An exposed strand edge beside a hydrophobic patch poses a double chemical problem: backbone groups need hydrogen-bond partners, and nonpolar side chains need cover from water. The site on this target, a halobacterial output domain-containing protein from Halobacteria, has both features. All structures and binding outcomes described here come from computation, not from experiment.

Target sequence: MLLSVDRSEATDSQSPSFEVIAAVAEREGVDPTDIEPPEYEALYDVVNPEALDSLFAPRQDGSDRLPGRVEFMFNDYHIIVEGEGDVSVQDASV

Starting minibinder, 66 residues: GPPIYEAVLRRRRLKDGSFRLTAILWVNGVPVVRAEQIVPKSRAYLVRKTRQFFKDLFAARGVEVN

Co-folded model of the target and the binder:
């Protein structure tokens, strides 16, 4: 994919909040921009996406990142964010 | 009726002196968000900041955690 390669602009689409939306969109077979009301829950109605991203951001004071894990339900998927901000998605019905 | 939110933040000291911070948000009695972070004893100054991140995580409309 050539367009995704040239997206090294300041906005990092690797943020956990974006990765959550993207992972759900992939499972639904839609674009990430389609993950919006009324067909889908908006992420910010479930968790504060800025806080989610801040929990997994590199620390600015030079200290090591603390071990952490966040789990939540989003659009009937079970979302797990852990480690370096790694996102896992599971169907809630499984 | 409007959703009923409940939240808890907990701090437990582990055997090695580190802290496990845990946060849970319920909506209508169902746990919908869980967060956890381990803060080592040597960096206990970060306990307050981690607690604030957990509060911010639950800052959906009208939800406040003390």
């Amino acid at each position: 994919m050539l367009l995704s390669v040239d997206r090294s602009e300041a906005t990092d689409s690797q943020s956990p909040s974006f990765e959550v939306i993207a992972a759900v969109a992939e499972r639904e077979g839609v674009d990430p921009t389609d993950i919006e009301p009324p067909e889908y829950e908006a992420l910010y109605d479930v968790v504060n996406p800025e806080a989610l991203d801040s929990l997994f951001a590199p620390r600015q004071d030079g200290s090591d990142r603390l071990p952490g894990r966040v789990e939540f339900m989003f659009n009937d998927y079970h979302i797990i964010v852990e480690g370096e901000g790694d996102v896992s998605v599971q169907d809630a019905s499984v | 009726g409007p959703p009923i939110y409940e939240a808890v933040l907990r701090r437990r000291r582990l055997k090695d002196g580190s802290f496990r911070l845990t946060a849970i948000l319920w909506v209508n009695g169902v746990p919908v968000v869980r967060a956890e972070q381990i803060v080592p004893k040597s960096r206990a100054y970060l306990v307050r900041k981690t607690r604030q991140f957990f509060k911010d995580l639950f800052a959906a409309r009208g939800v406040e955690v003390n």

The binder's third strand pairs with the target, with Val32, Arg34, Glu36 and Ile38 making backbone hydrogen bonds to target Met73, Glu71, Arg69 and Pro67, respectively. The binder's helix covers a patch that includes target Leu55 and Leu66. Each trial mutates the template, meaning the best binder so far.

## Trial 1

With p.Gln37Ile + p.Leu46Trp, predicted binding is weaker. On the binder's strand, Ile37 keeps contact with target Leu66 and trades Gly68 for Leu55. In the helix, Trp46 meets target Leu66 as leucine did, but binder Phe54 loses target Leu55. The added nonpolar surface may simply rearrange the packing, and the template is unchanged.

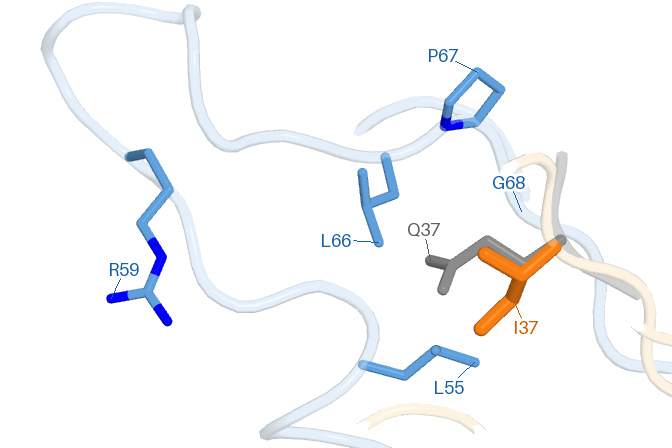
Close-up of p.Gln37Ile, with the old side chain gray, the new one orange and target residues, including Leu55, Leu66 and Gly68, blue. These views use one predicted model apiece and draw its polar contacts as dashes; the text goes by what most predictions agree on, which may be fewer bonds.

## Trial 2

Computed binding goes down sharply with p.Ile38Val + p.Leu57Trp, and the pair is dropped. In the template, strand residue Ile38 bonds through its backbone, while helix residue Leu57 nestles among target Ala51, Leu52, Leu55 and Val70. Tryptophan may fit that pocket poorly, but the variant cannot be placed reliably enough to tell.

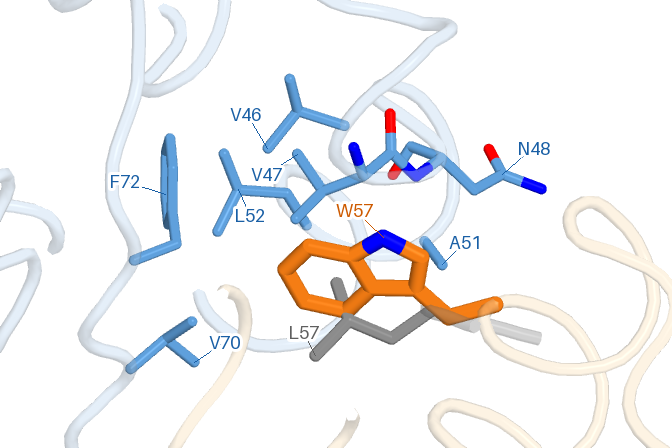
The p.Leu57Trp mutation, overlaid on the template's pose, near target Ala51, Leu52 and Val70.

## Trial 3

The pair p.Ala35Asn + p.Lys49Glu is predicted to be severely damaging and is not kept. Strand residue Ala35 originally grazes target Arg69 and Val70, and helix residue Lys49 grazes target Arg59. Glutamate might be expected to suit that arginine, yet no dependable complex emerges. These light contacts do not explain the loss.

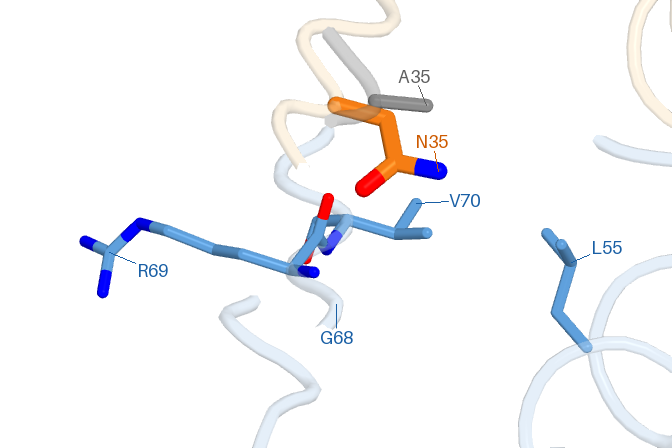
Target Leu55, Arg69 and Val70 around p.Ala35Asn, superimposed on the template's pose.

## Trial 4

For p.Ala35Glu + p.Arg43His, predicted binding is far weaker, so the template stands. Binder loop residue Arg43 hydrogen-bonds to target Ser63 and the Asp64 backbone and rests against Leu66, despite the nearby positive charge of target Arg59. Histidine may lack the reach, or position 35 may reject larger polar groups; the variant's placement is uncertain.

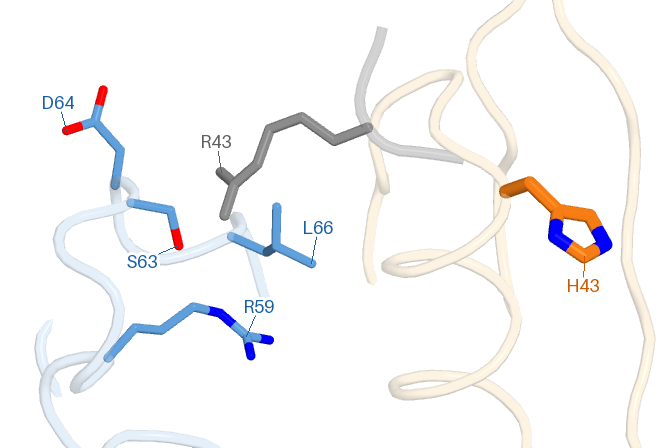
The p.Arg43His mutation, laid onto the template's pose, with target Arg59, Ser63, Asp64 and Leu66.

## Trial 5

The combination p.Arg12Glu + p.Gln37Val is predicted to be tolerated, with about the same binding. Position 12, on the first strand, has no lasting target contact in either form. Val37 exchanges target Gly68 for Leu55, while binder Pro40 and Phe54 lose target Leu66 and Leu55, respectively. Gains and losses may cancel, and neither mutation is adopted.

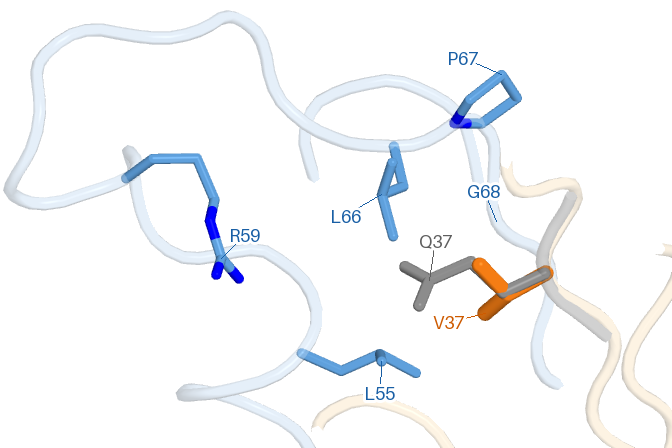
Target Leu55, Leu66 and Gly68 beside p.Gln37Val.

## Trial 6

With p.Arg34Tyr + p.Leu57Thr, computed binding goes down steeply. The variant has no trustworthy bound structure and is discarded. Tyrosine could in principle preserve the strand's backbone bond to target Glu71. Suspicion therefore falls more on Thr57, which is shorter and more polar than the leucine filling the target's hydrophobic pocket.

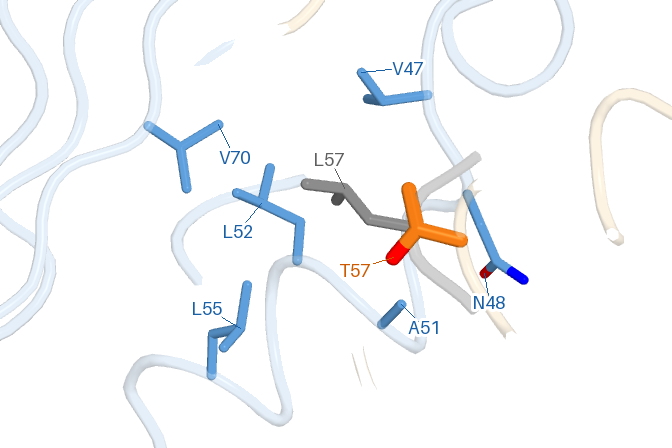
The p.Leu57Thr mutation, overlaid on the template's pose, among target Ala51, Leu52, Leu55 and Val70.

## Trial 7

Predicted binding is weaker for p.Lys49Trp + p.Thr50Trp, which is set aside. Both original helix residues brush target Arg59, and Thr50 also brushes Leu66, but neither tryptophan engages the target consistently. Binder Phe53 loses target Ser54, binder Phe54 loses Leu55, and binder Ala60 gains Asp45, suggesting that the helix shifts.

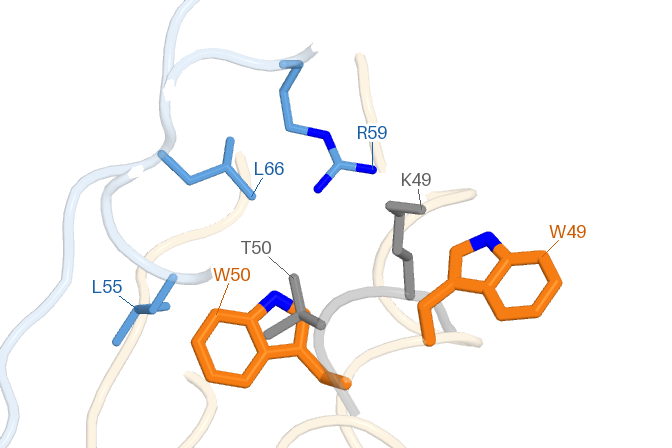
The p.Lys49Trp + p.Thr50Trp pair with target Leu55, Arg59 and Leu66.

## Trial 8

With p.Val33Ile + p.Ile38Arg, predicted binding is stronger, and this variant becomes the template. Ile33 presents a slightly larger nonpolar group to the same target residues, Val47 and Phe72. Arg38 retains the backbone bond to target Pro67, and neighbouring binder Gln37 gains a hydrogen bond to the target Leu55 backbone. Fuller packing or that bond may help, but neither strand mutation can be credited alone.

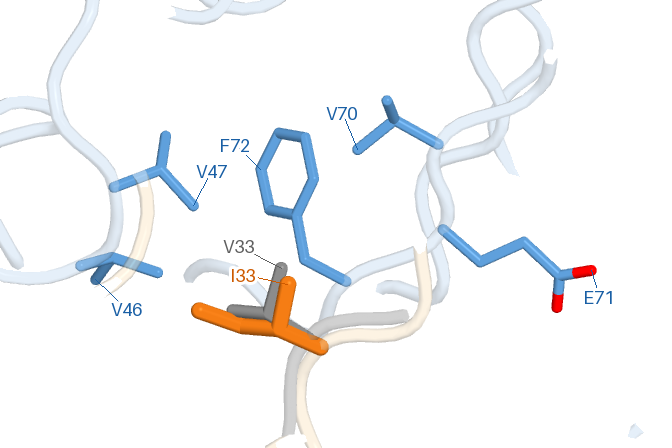
Target Val47, Val70 and Phe72 around p.Val33Ile.

## Trial 9

The pair p.Asp56Pro + p.Leu57Ala is predicted to be highly damaging and is rejected. In the template's helix, Asp56 lightly touches target Asn48 and Ala51, while Leu57 fills its pocket and bonds to the Asn48 backbone. Proline could distort this turn and alanine could leave a cavity, although the new geometry is unresolved.

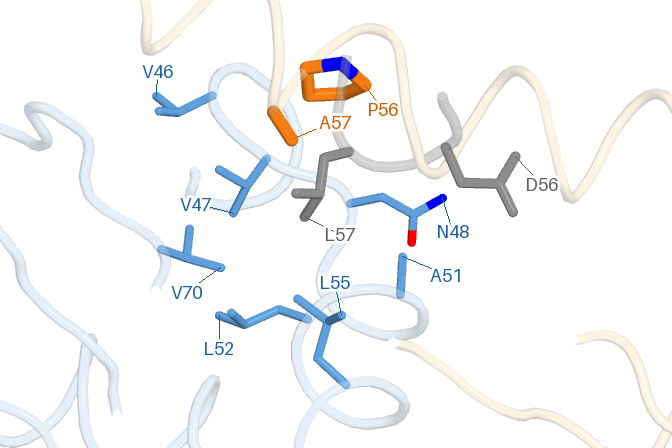
The p.Asp56Pro + p.Leu57Ala pair near target Asn48, Ala51, Leu52 and Leu55.

## Trial 10

Computed binding goes far down with p.Arg43Pro + p.Leu57Ala, leaving the template in place. Proline cannot supply the loop arginine's hydrogen bonds to target Ser63 and Asp64, and alanine again removes most of the pocket-filling side chain. Either loss could explain why the variant finds no convincing position on the target.

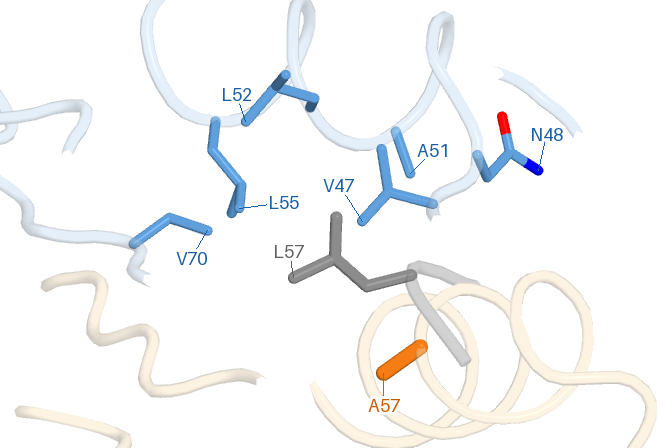
Target Ala51, Leu52, Leu55 and Val70 surrounding p.Leu57Ala.

## Trial 11

Predicted binding is much weaker with p.Gln37His + p.Leu57Arg, and both are dropped. Histidine may miss the bond from strand residue Gln37 to the target Leu55 backbone, while arginine would bring a charge into the nonpolar pocket. Both readings are tentative because the modelled complex is unreliable.

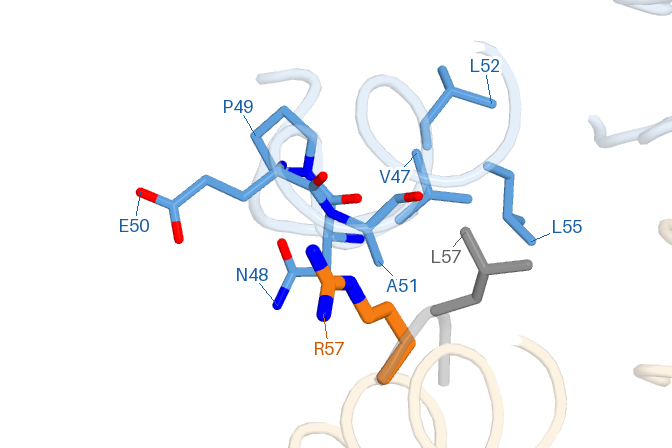
The p.Leu57Arg mutation, superimposed on the template's pose, with target Asn48, Glu50, Ala51 and Leu52.

## Trial 12

For p.Arg34Trp + p.Arg43Asn, computed binding goes down, so the template stays. Trp34 preserves the backbone bond to target Glu71, and binder Arg38 gains packing against target Pro67. Asn43, however, only skims target Arg59 and lacks the bonds to Ser63 and Asp64. Losing them may outweigh any relief from charge repulsion.

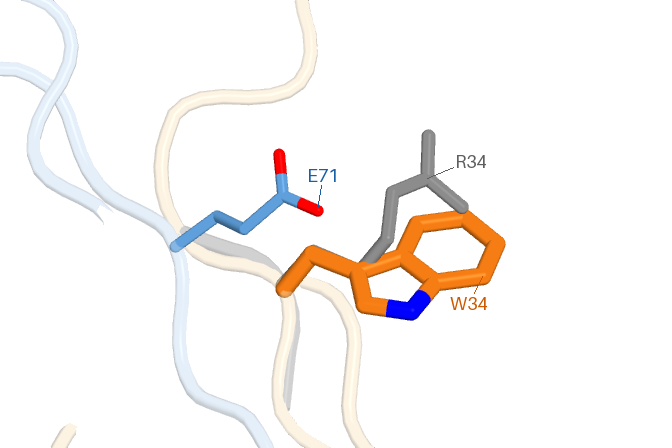
Target Glu71 beside p.Arg34Trp.

## Trial 13

The combination p.Leu46Met + p.Asp56Pro is predicted to be very damaging and is not retained. Helix residue Leu46 originally lies against target Arg59 and Leu66; the variant's contacts cannot be assigned with confidence. Binder Leu57 is intact this time, so Pro56, which lacks a backbone amide hydrogen, may itself upset the helix near target Asn48. Methionine could also contribute.

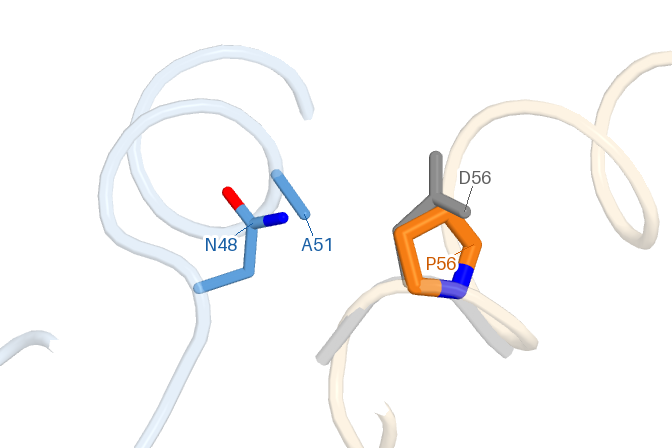
The p.Asp56Pro mutation next to target Asn48 and Ala51.

## Trial 14

Computed binding goes up with p.Arg38Phe + p.Thr50Ile, and both enter the template. Phe38 maintains the strand's backbone bond to target Pro67. In the helix, Thr50 only grazes target Leu66, whereas Ile50 settles against both Leu55 and Leu66. Replacing a hydroxyl with hydrocarbon plausibly suits these leucines, though its effect is not separated from that of Phe38.

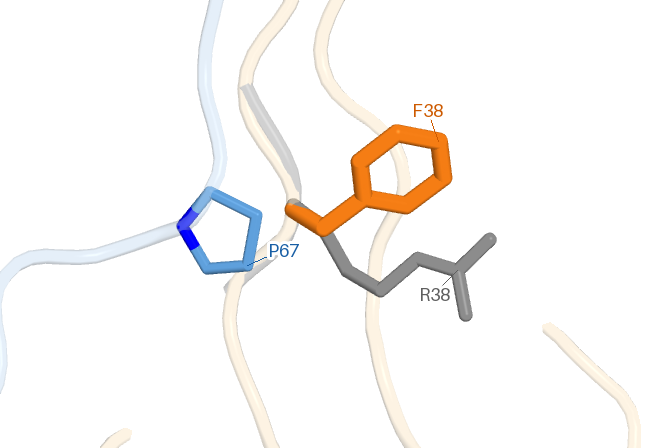
Target Pro67 alongside p.Arg38Phe.

## Trial 15

With p.Gly1Ser + p.Ala60Val, predicted binding is essentially unchanged, and the template is kept. The binder's first residue makes no persistent contact either way. Loop residue Ala60 touches target Val47, and valine also reaches Tyr44 and Asn48. The wider contact brings no evident benefit.

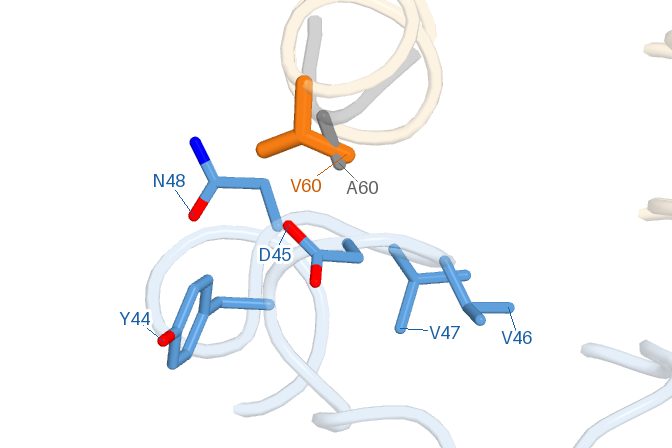
The p.Ala60Val mutation with target Tyr44, Val47 and Asn48.

## Trial 16

For p.Gln37Arg + p.Arg61Val, predicted binding is far weaker, and the variant is discarded. Arg37 keeps the bond to target Leu55 and contact with Leu66 but loses Gly68. In the loop after the helix, Val61 gives up arginine's packing on target Val46 and the hydrogen bond to its backbone. Binder Val39 gains target Leu66, but binder Ile50 loses both leucines, so the damage may be spread across the interface.

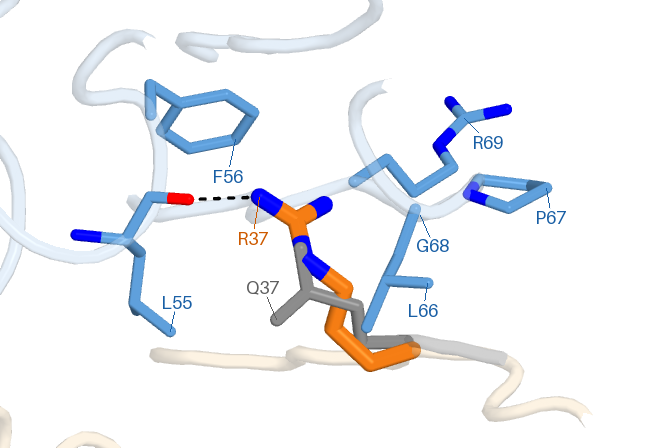
Target Leu55, Leu66 and Gly68 around p.Gln37Arg.

## Trial 17

The pair p.Asn28Asp + p.Phe53Leu is predicted to be advantageous and joins the template. Loop position 28 has no regular target partner before or after, and helix residue Leu53 covers target Ser54 and Leu55 as phenylalanine did. Binder Lys49 no longer sits close to target Arg59, which may ease repulsion. The contacts do not reveal which mutation matters.

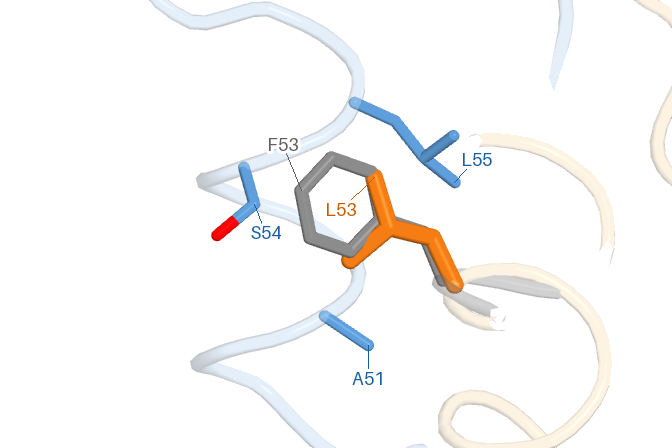
The p.Phe53Leu mutation beside target Ala51, Ser54 and Leu55.

## Trial 18

Computed binding goes down heavily with p.Val32Glu + p.Ile33Leu, so neither is carried forward. In the template, Val32 pairs with the backbone of target Met73 and Ile33 touches target Val47. Both are beta-branched, a shape that favours strands, so replacing them may loosen the pairing. The variant's position is too uncertain to confirm this.

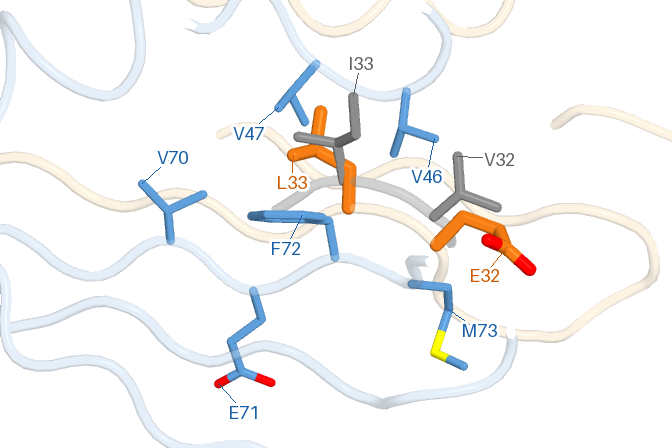
The p.Val32Glu + p.Ile33Leu pair, overlaid on the template's pose, with target Val47, Phe72 and Met73.

## The resulting design

The best design overall comes from trial 17: GPPIYEAVLRRRRLKDGSFRLTAILWVDGVPVIRAEQFVPKSRAYLVRKIRQLFKDLFAARGVEVN

Relative to the start, it carries p.Asn28Asp + p.Val33Ile + p.Ile38Phe + p.Thr50Ile + p.Phe53Leu. Its predicted binding is far stronger, and its interface, where Phe38 also leans on target Pro67, is modelled with confidence.

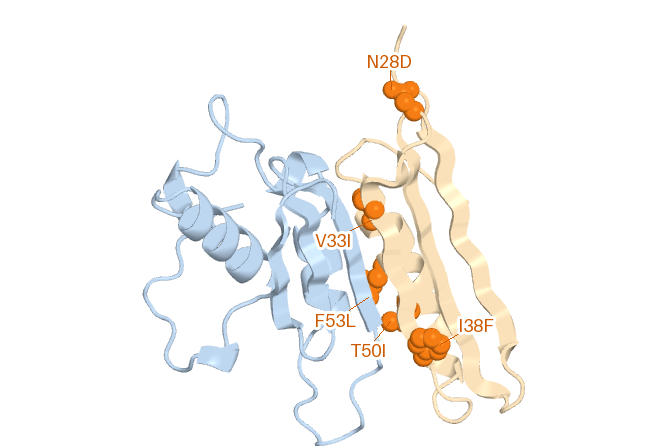
The whole final complex, with the target pale blue, the binder pale orange and side chains that differ from the start as orange spheres.

## What the target wants

The predictions favour a binder strand whose backbone at positions 32, 34, 36 and 38 pairs with the target edge from Met73 to Pro67. Beside it, they favour moderately sized aliphatic side chains: binder Ile33 on target Val47, Ile50 on Leu55 and Leu66, Leu53 on Ser54 and Leu55, and Leu57 in the pocket of Ala51, Leu52, Leu55 and Val70.

Long polar side chains complete the modelled interface, with binder Gln37, Arg43 and Arg61 bonding to the backbone of target Leu55, Asp64 and Val46, respectively. Valine also appears tolerated at binder position 37 in the starting design.

Because mutations come in pairs, single-position advice remains inference. The predictions argue most consistently against replacing binder Leu57. They also disfavour proline at 56, larger polar residues at 35, tryptophan on the helix's binding face, loss of either anchoring arginine, and giving up the beta-branched pair at 32 and 33.